Client: The target is a bacteriophage protein from Enterobacterales.

Target sequence: MAVEHTCFLELAKHSLTLNGEMWTRNAISRAYYGMYHSALRITNNLVPSFTEDGEKLKGGVHMRVYTVFCSGEAAAVNNVDVNTVKKIGVKLKMTHAQRINSDYKLERKVNRITAISAIQDAEEVDTIVNQLLKVGDDSLTA

Starting minibinder: SQEALLAEFEVFADEFVSVLIAQGGRLTRAQVDDFKARYRAFMRRFDPTRKSGTIDSVRRVLEYQERLLAQ

Predicted structure:
């Protein structure tokens, strides 16, 4: 493993210590990717291609991921709580939209409070995913 | 005016963010209580139907800080 997903959160936090809106935008972008890679562990680091009913998922990588989280079907992969997975999905979708604004909407102002909120959401998702997956790990490390 | 009030709130939000960054994303109990009191004072002056992403973000960040302190 060359880097861990937590490195994105470290980069996001560091970016906010620097002056300039570009650093604020970078913080949001990196917070999203920290959240994304943390959440992807729920599906064994695999991006889904199909719904549980076998229909092809629409959109690119990011949309396919938050779609299966928002529906809760991602929970089946590691047999974790469905409602918790749906809550992660909401954060993924919201933060992905903020990342799009930060990376592509150069004419729009991006406030530092938005970056703080994105980092906190990513930290919360990371904590939640660690808790959801620790049941299997705890049985081996006890 | 409500516009002038929002400008004052934006200054408060920037102060709030600056303190958070300086402290590595974690506030003390005293700081959270102070920022919450100041946030509530602003909310008493705003039109109760006012929608603002900045207002919502400050509230959500304060709520998260409360959760961190409760752990």
């Amino acid at each position: 493993m060359a880097v861990e997903h937590t490195c994105f959160l470290e980069l996001a936090k560091h970016s906010l210590t620097l002056n300039g809106e570009m650093w604020t935008r970078n913080a949001i972008s990196r917070a999203y990717y920290g959240m994304y890679h943390s959440a992807l562990r729920i599906t064994n680091n695999l991006v889904p291609s199909f719904t549980e009913d076998g229909e092809k998922l629409k959109g690119g990588v990011h949309m396919r991921v938050y779609t299966v989280f928002c529906s809760g079907e991602a929970a089946a992969v590691n047999n974790v709580d469905v409602n918790t997975v749906k809550k992660i999905g909401v954060k993924l979708k919201m933060t992905h939209a903020q990342r799009i604004n930060s990376d592509y909407k150069l004419e729009r102002k991006v406030n530092r409070i938005t970056a703080i909120s994105a980092i906190q959401d990513a930290e919360e998702v990371d904590t939640i995913v660690n808790q959801l997956l620790k049941v299997g790990d705890d049985s081996l490390t006890a | 005016s409500q516009e002038a009030l929002l400008a004052e709130f934006e200054v408060f939000a920037d102060e709030f963010v600056s303190v958070l960054i300086a402290q590595g994303g974690r506030l003390t109990r005293a700081q959270v209580d102070d920022f919450k009191a100041r946030y509530r004072a602003f909310m008493r002056r705003f039109d109760p139907t006012r929608k603002s992403g900045t207002i919502d973000s400050v509230r959500r960040v304060l709520e998260y800080q409360e959760r961190l302190l409760a752990q």

Consultant: All structures and binding outcomes here are computer predictions, not measurements.

Client: In the binder's third helix, Thr54 hydrogen-bonds to target Asn111. What does Thr54Ser do?

Consultant: The ranking hardly moves. Serine keeps that bond, so threonine's methyl group seems dispensable. The starting design remains the current lead.

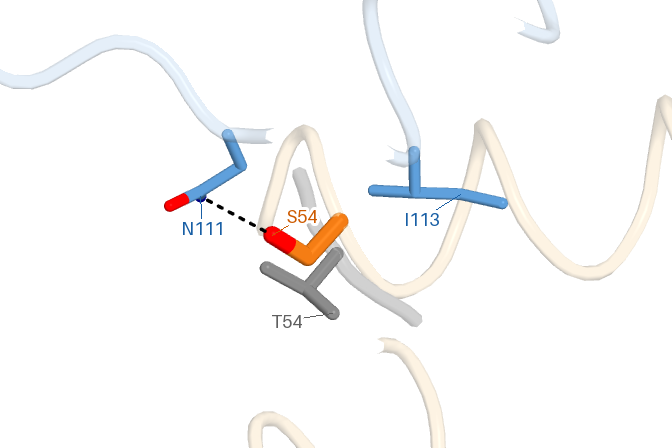
Thr54Ser near Asn111 and Ile113, with the old side chain gray, the new one orange and target residues blue. Each close-up shows one of several predicted models, with close polar atoms joined by dashes; the discussion ignores those that don't recur across predictions.

Client: What about Asp14Asn with Phe16Leu, in the first helix? Asp14 forms a salt bridge with target Arg112, and Phe16 rests against target Ile113.

Consultant: This variant ranks far higher and becomes the current lead. Asn14 only grazes Arg112, while Leu16 stays against Ile113. Binder Leu20 now meets target Ile116, and binder Ser57 hydrogen-bonds to target Thr114. The smaller leucine may let the helices settle better, though the two mutations aren't separated.

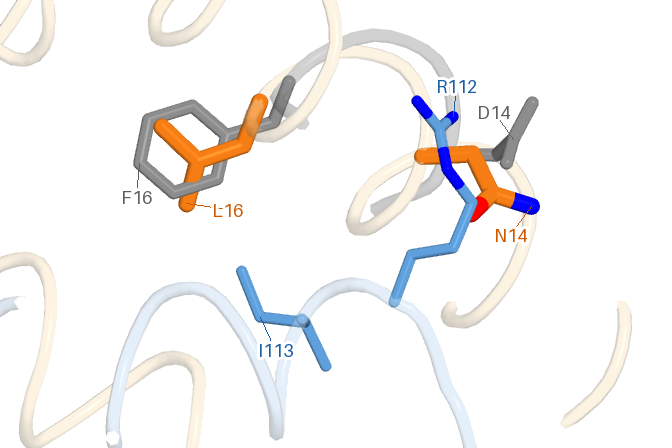
Phe16Leu and Asp14Asn beside target Arg112 and Ile113.

Client: And Val58Met with Tyr64Gln? Val58 touches target Ile113, and Tyr64 lies along target Gln120 and Glu124.

Consultant: The pair ranks lower and is dropped. Met58 still touches Ile113, but Gln64 reaches only Gln120, and binder Leu20 and Ile21 lose packing contacts. Either the missing aromatic ring or crowding by methionine could be responsible.

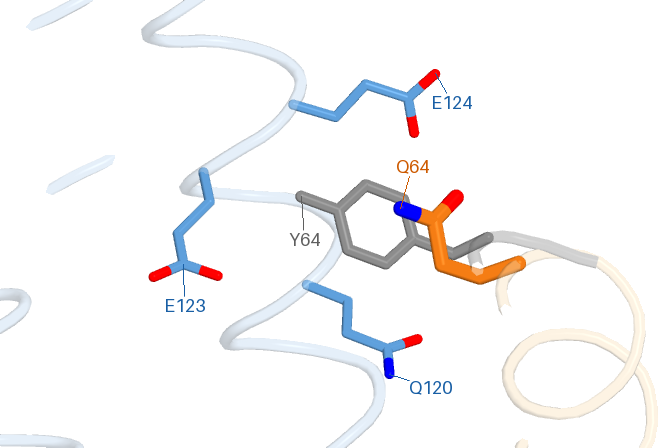
Tyr64Gln with target Gln120, Glu123 and Glu124.

Client: How do Thr54Val and Arg67Gln fare? Thr54 bonds to target Asn111, while Arg67 pairs with target Glu124 near the like-charged target Lys91.

Consultant: They rank about level with the current lead, which stays. Val54 leans on Asn111, Gln67 only brushes Glu124, and binder Gln65 gains a hydrogen bond to target Gln120. The lost polar contacts may be minor, or offset by that bond and reduced repulsion.

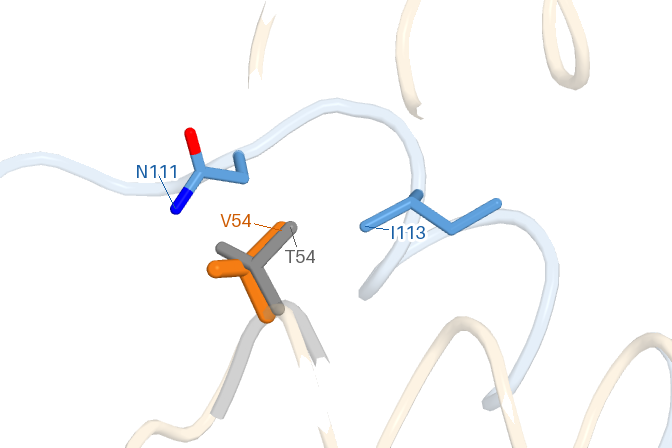
Thr54Val beside target Asn111 and Ile113.

Client: Binder Arg60 touches target Met94, hydrogen-bonds to target Ser117 and forms a salt bridge with target Asp121. What happens with Arg60Lys?

Consultant: There is no real change in rank, so arginine stays. Lysine keeps only the salt bridge, which suggests that charge is the useful feature here.

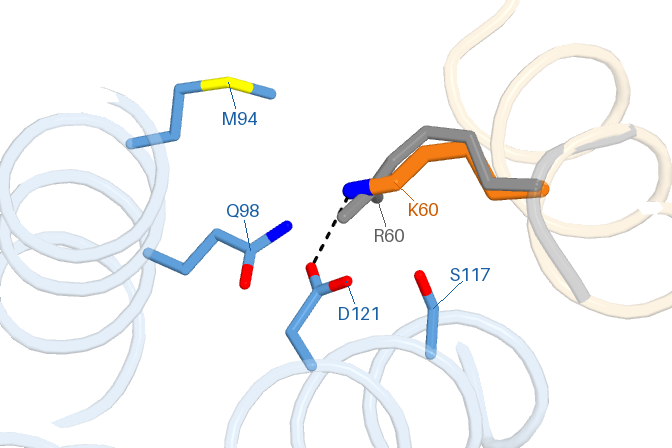
Arg60Lys among target Met94, Gln98, Ser117 and Asp121.

Client: What of Leu16Ile with Gly53Met? Binder Leu16 contacts target Ile113, while Gly53, in the third helix, has no stable partner on the target.

Consultant: Together they rank higher, and both are carried forward. Ile16 keeps the Ile113 contact, and Met53 reaches target Gln98, Asn101 and Thr114. Binder Glu10 and Asn14 also gain hydrogen bonds to target Asn111. Methionine plausibly helps by covering more surface and suiting a helix better than glycine, but isoleucine may contribute.

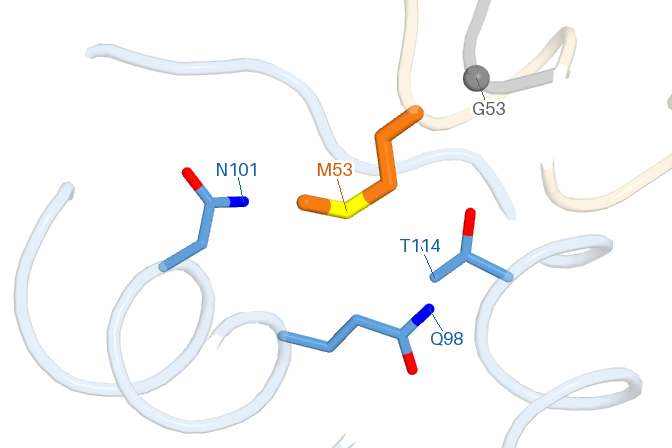
Gly53Met with target Gln98, Asn101 and Thr114.

Client: In the first helix, Val17 sits against target Arg112, Ile113 and Ile116. How does Val17Ala compare?

Consultant: It ranks higher, making it the current lead. Alanine gives up Ile116 but keeps the other two, and hydrogen bonds involving the backbone appear between binder Glu10 and target Asn111, and between binder Asn14 and target Arg112. A smaller side chain probably lets the helix draw closer.

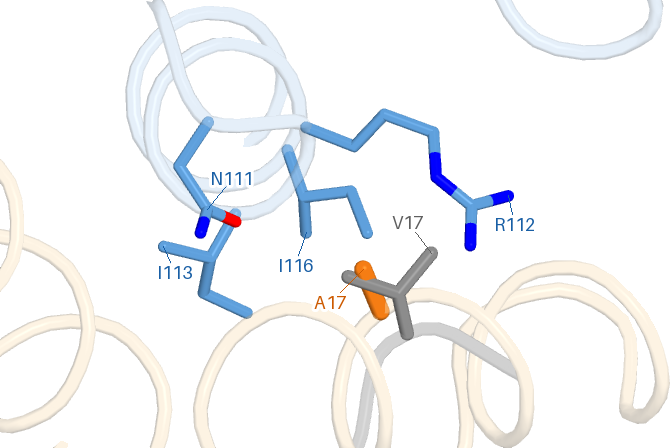
Val17Ala among target Asn111, Arg112, Ile113 and Ile116.

Client: And Leu20Tyr, where the leucine touches target Ile116?

Consultant: The rank is much the same, so leucine remains. Tyrosine contacts Ile116 and also the target's Leu16, but the added contact brings no evident benefit.

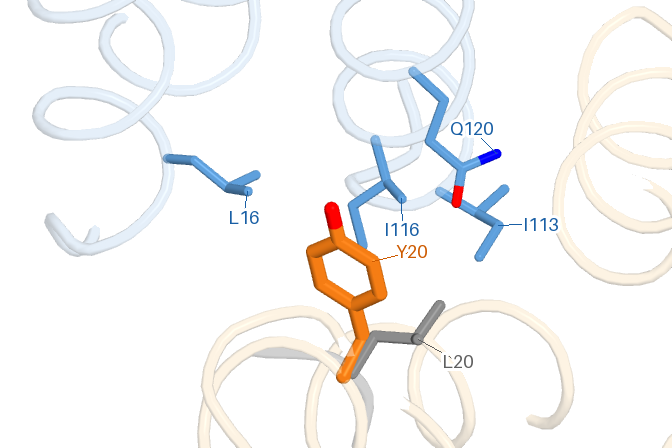
Leu20Tyr with target Leu16, Ile113, Ile116 and Gln120.

Client: What about Ala17Gly with Val61Asn? Ala17 meets target Arg112 and Ile113, and Val61, in the third helix, meets target Ile113, Ile116 and Ser117.

Consultant: That variant ranks far lower and is set aside. Gly17 scarcely reaches the target. Asn61 keeps Ile113 and hydrogen-bonds to target Gln120, but loses its other packing. Both mutations remove nonpolar surface from the middle of the interface, and glycine may also loosen the helix, so either could be to blame.

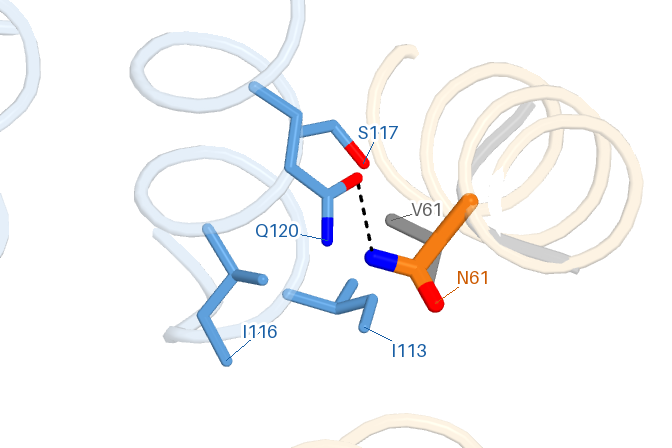
Val61Asn among target Ile113, Ile116, Ser117 and Gln120.

Client: Ala13, in the binder's first helix, also rests on target Ile113. What does Ala13Arg do?

Consultant: It ranks far lower, so alanine stays. Arginine touches Ile113 and hydrogen-bonds to target Asn111, but binder Glu10 loses its bonds to Asn111, and binder Asn14 loses its backbone bond with target Arg112. The long side chain likely props the helix away from the target.

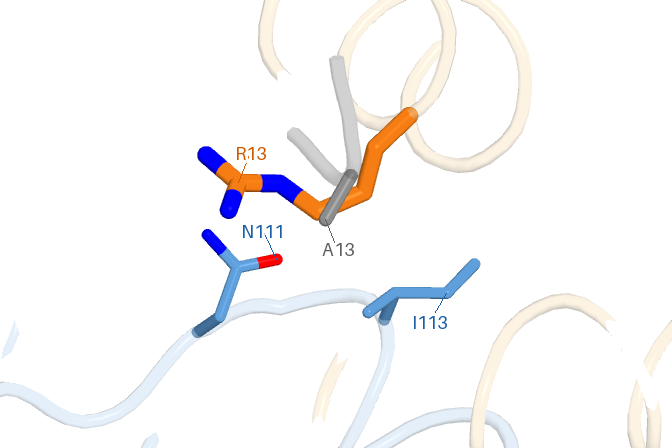
Ala13Arg beside target Asn111 and Ile113.

Client: And Ala13Tyr with Val61Ser? Both original residues touch target Ile113, with Val61 also on target Ile116 and Ser117.

Consultant: This pair ranks far lower and is not kept. No reliable bound arrangement is predicted, so its contacts can't be described. Crowding at 13 and lost nonpolar packing at 61 are both plausible causes.

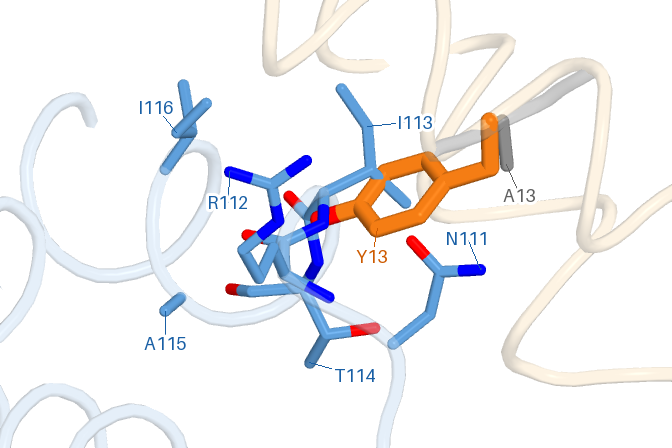
Ala13Tyr, laid onto the earlier design's pose, with target Asn111 through Ile116.

Client: What if Leu20Val shortens the side chain facing target Ile116?

Consultant: It ranks about equally, and the current lead stands. Valine still reaches Ile116, as does binder Ile21 now. With leucine, tyrosine and valine comparable, position 20 appears tolerant of size.

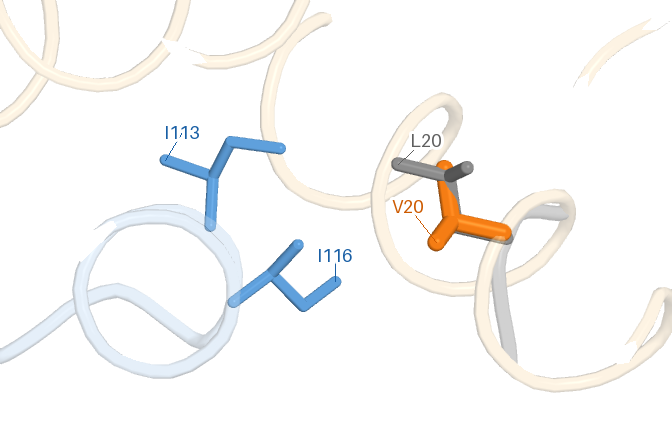
Leu20Val near target Ile113 and Ile116.

Client: How about Tyr64Arg with Arg67Val? Tyr64 lies on target Gln120 and Glu124, and Arg67 forms a salt bridge with that glutamate.

Consultant: The ranking is essentially unchanged, and neither is adopted. Arg64 touches only Gln120, and Val67 makes no lasting contact. The ring thus seems dispensable, hinting that Val58Met caused the earlier drop, although arginine may simply replace tyrosine better than glutamine does.

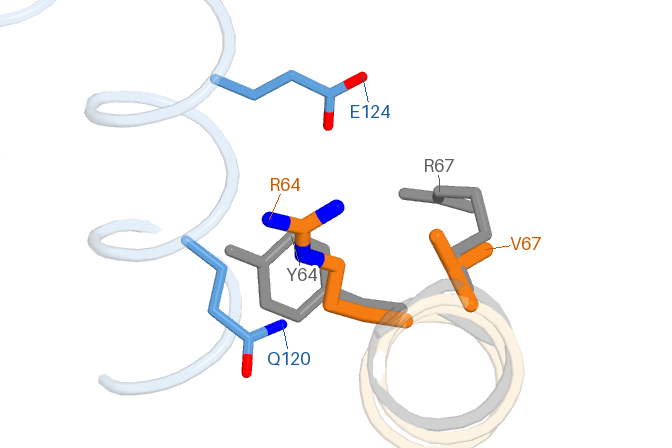
Tyr64Arg and Arg67Val with target Gln120 and Glu124.

Client: And Arg67His alone, at that same salt bridge to target Glu124?

Consultant: It comes out roughly even, so arginine is retained. Histidine has no persistent target contact, suggesting that this bridge adds little to predicted binding.

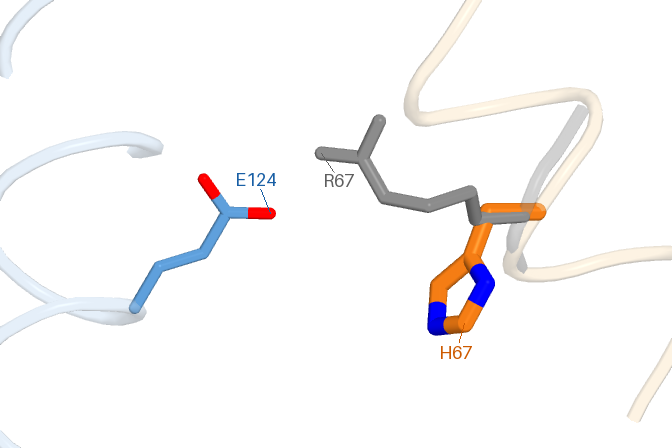
Arg67His with target Glu124.

Client: Binder Asn14 hydrogen-bonds to target Arg112, and binder Ile16 touches target Ile113. What do Asn14Asp and Ile16Leu do?

Consultant: They rank alongside the current lead without replacing it. Asp14 restores the salt bridge to Arg112, and leucine keeps the Ile113 contact. These reversions point to Phe16Leu and Gly53Met as the likelier sources of the earlier paired gains, though opposing effects could be cancelling here.

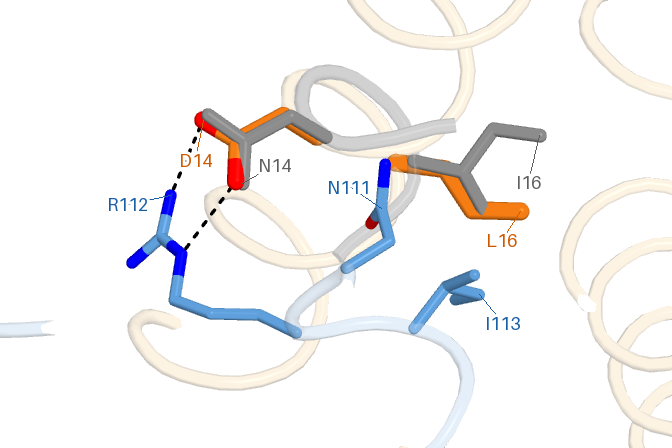
Asn14Asp and Ile16Leu with target Asn111, Arg112 and Ile113.

Client: What about Ala13Thr with Ala17Leu? Both alanines touch target Ile113, and Ala17 also meets target Arg112.

Consultant: The variant ranks far lower and is discarded. The new residues keep those contacts, but binder Glu10 loses its backbone bond with target Asn111, and binder Asn14 loses its bonds to Arg112. Added bulk again seems to hold the helix off, though each mutation's share is unclear.

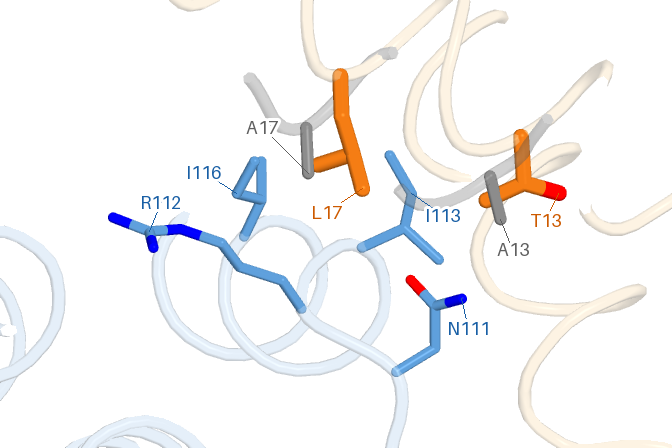
Ala17Leu and Ala13Thr among target Asn111, Arg112, Ile113 and Ile116.

Client: Which design is best overall?

Consultant: The one carrying Asp14Asn, Phe16Ile, Val17Ala and Gly53Met. It ranks far higher than the start, and its interface is predicted with confidence.

Its sequence: SQEALLAEFEVFANEIASVLIAQGGRLTRAQVDDFKARYRAFMRRFDPTRKSMTIDSVRRVLEYQERLLAQ

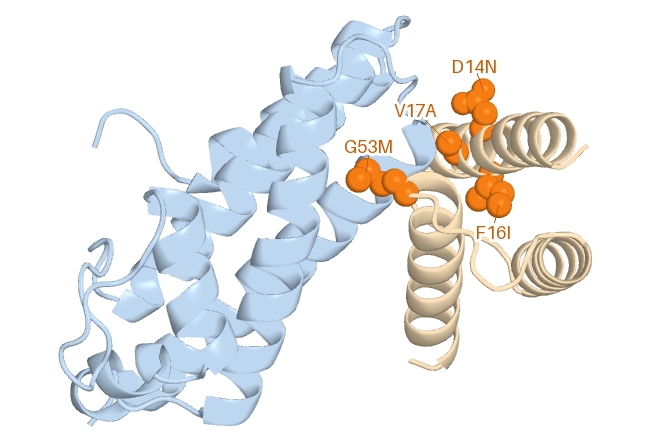
The final complex, with the target pale blue, the binder pale orange and side chains that differ from the start as orange spheres.

Client: So what does this target want from a binder?

Consultant: The predictions favor two helices fitted closely around target Ile113. On the binder's first helix, that means alanine at 13 and 17, leucine or isoleucine at 16, and polar partners for target Asn111 and Arg112 at 10 and 14. On the third, they favor valine at 58 and 61, methionine at 53 reaching target Gln98 and Thr114, and a positive side chain at 60 facing target Asp121.

Binder positions 20, 54 and 67 tolerate varied side chains, while the evidence at 64 is mixed. Avoid bulk at 13 and, judging from paired mutations, a large residue or glycine at 17 and a polar one at 61.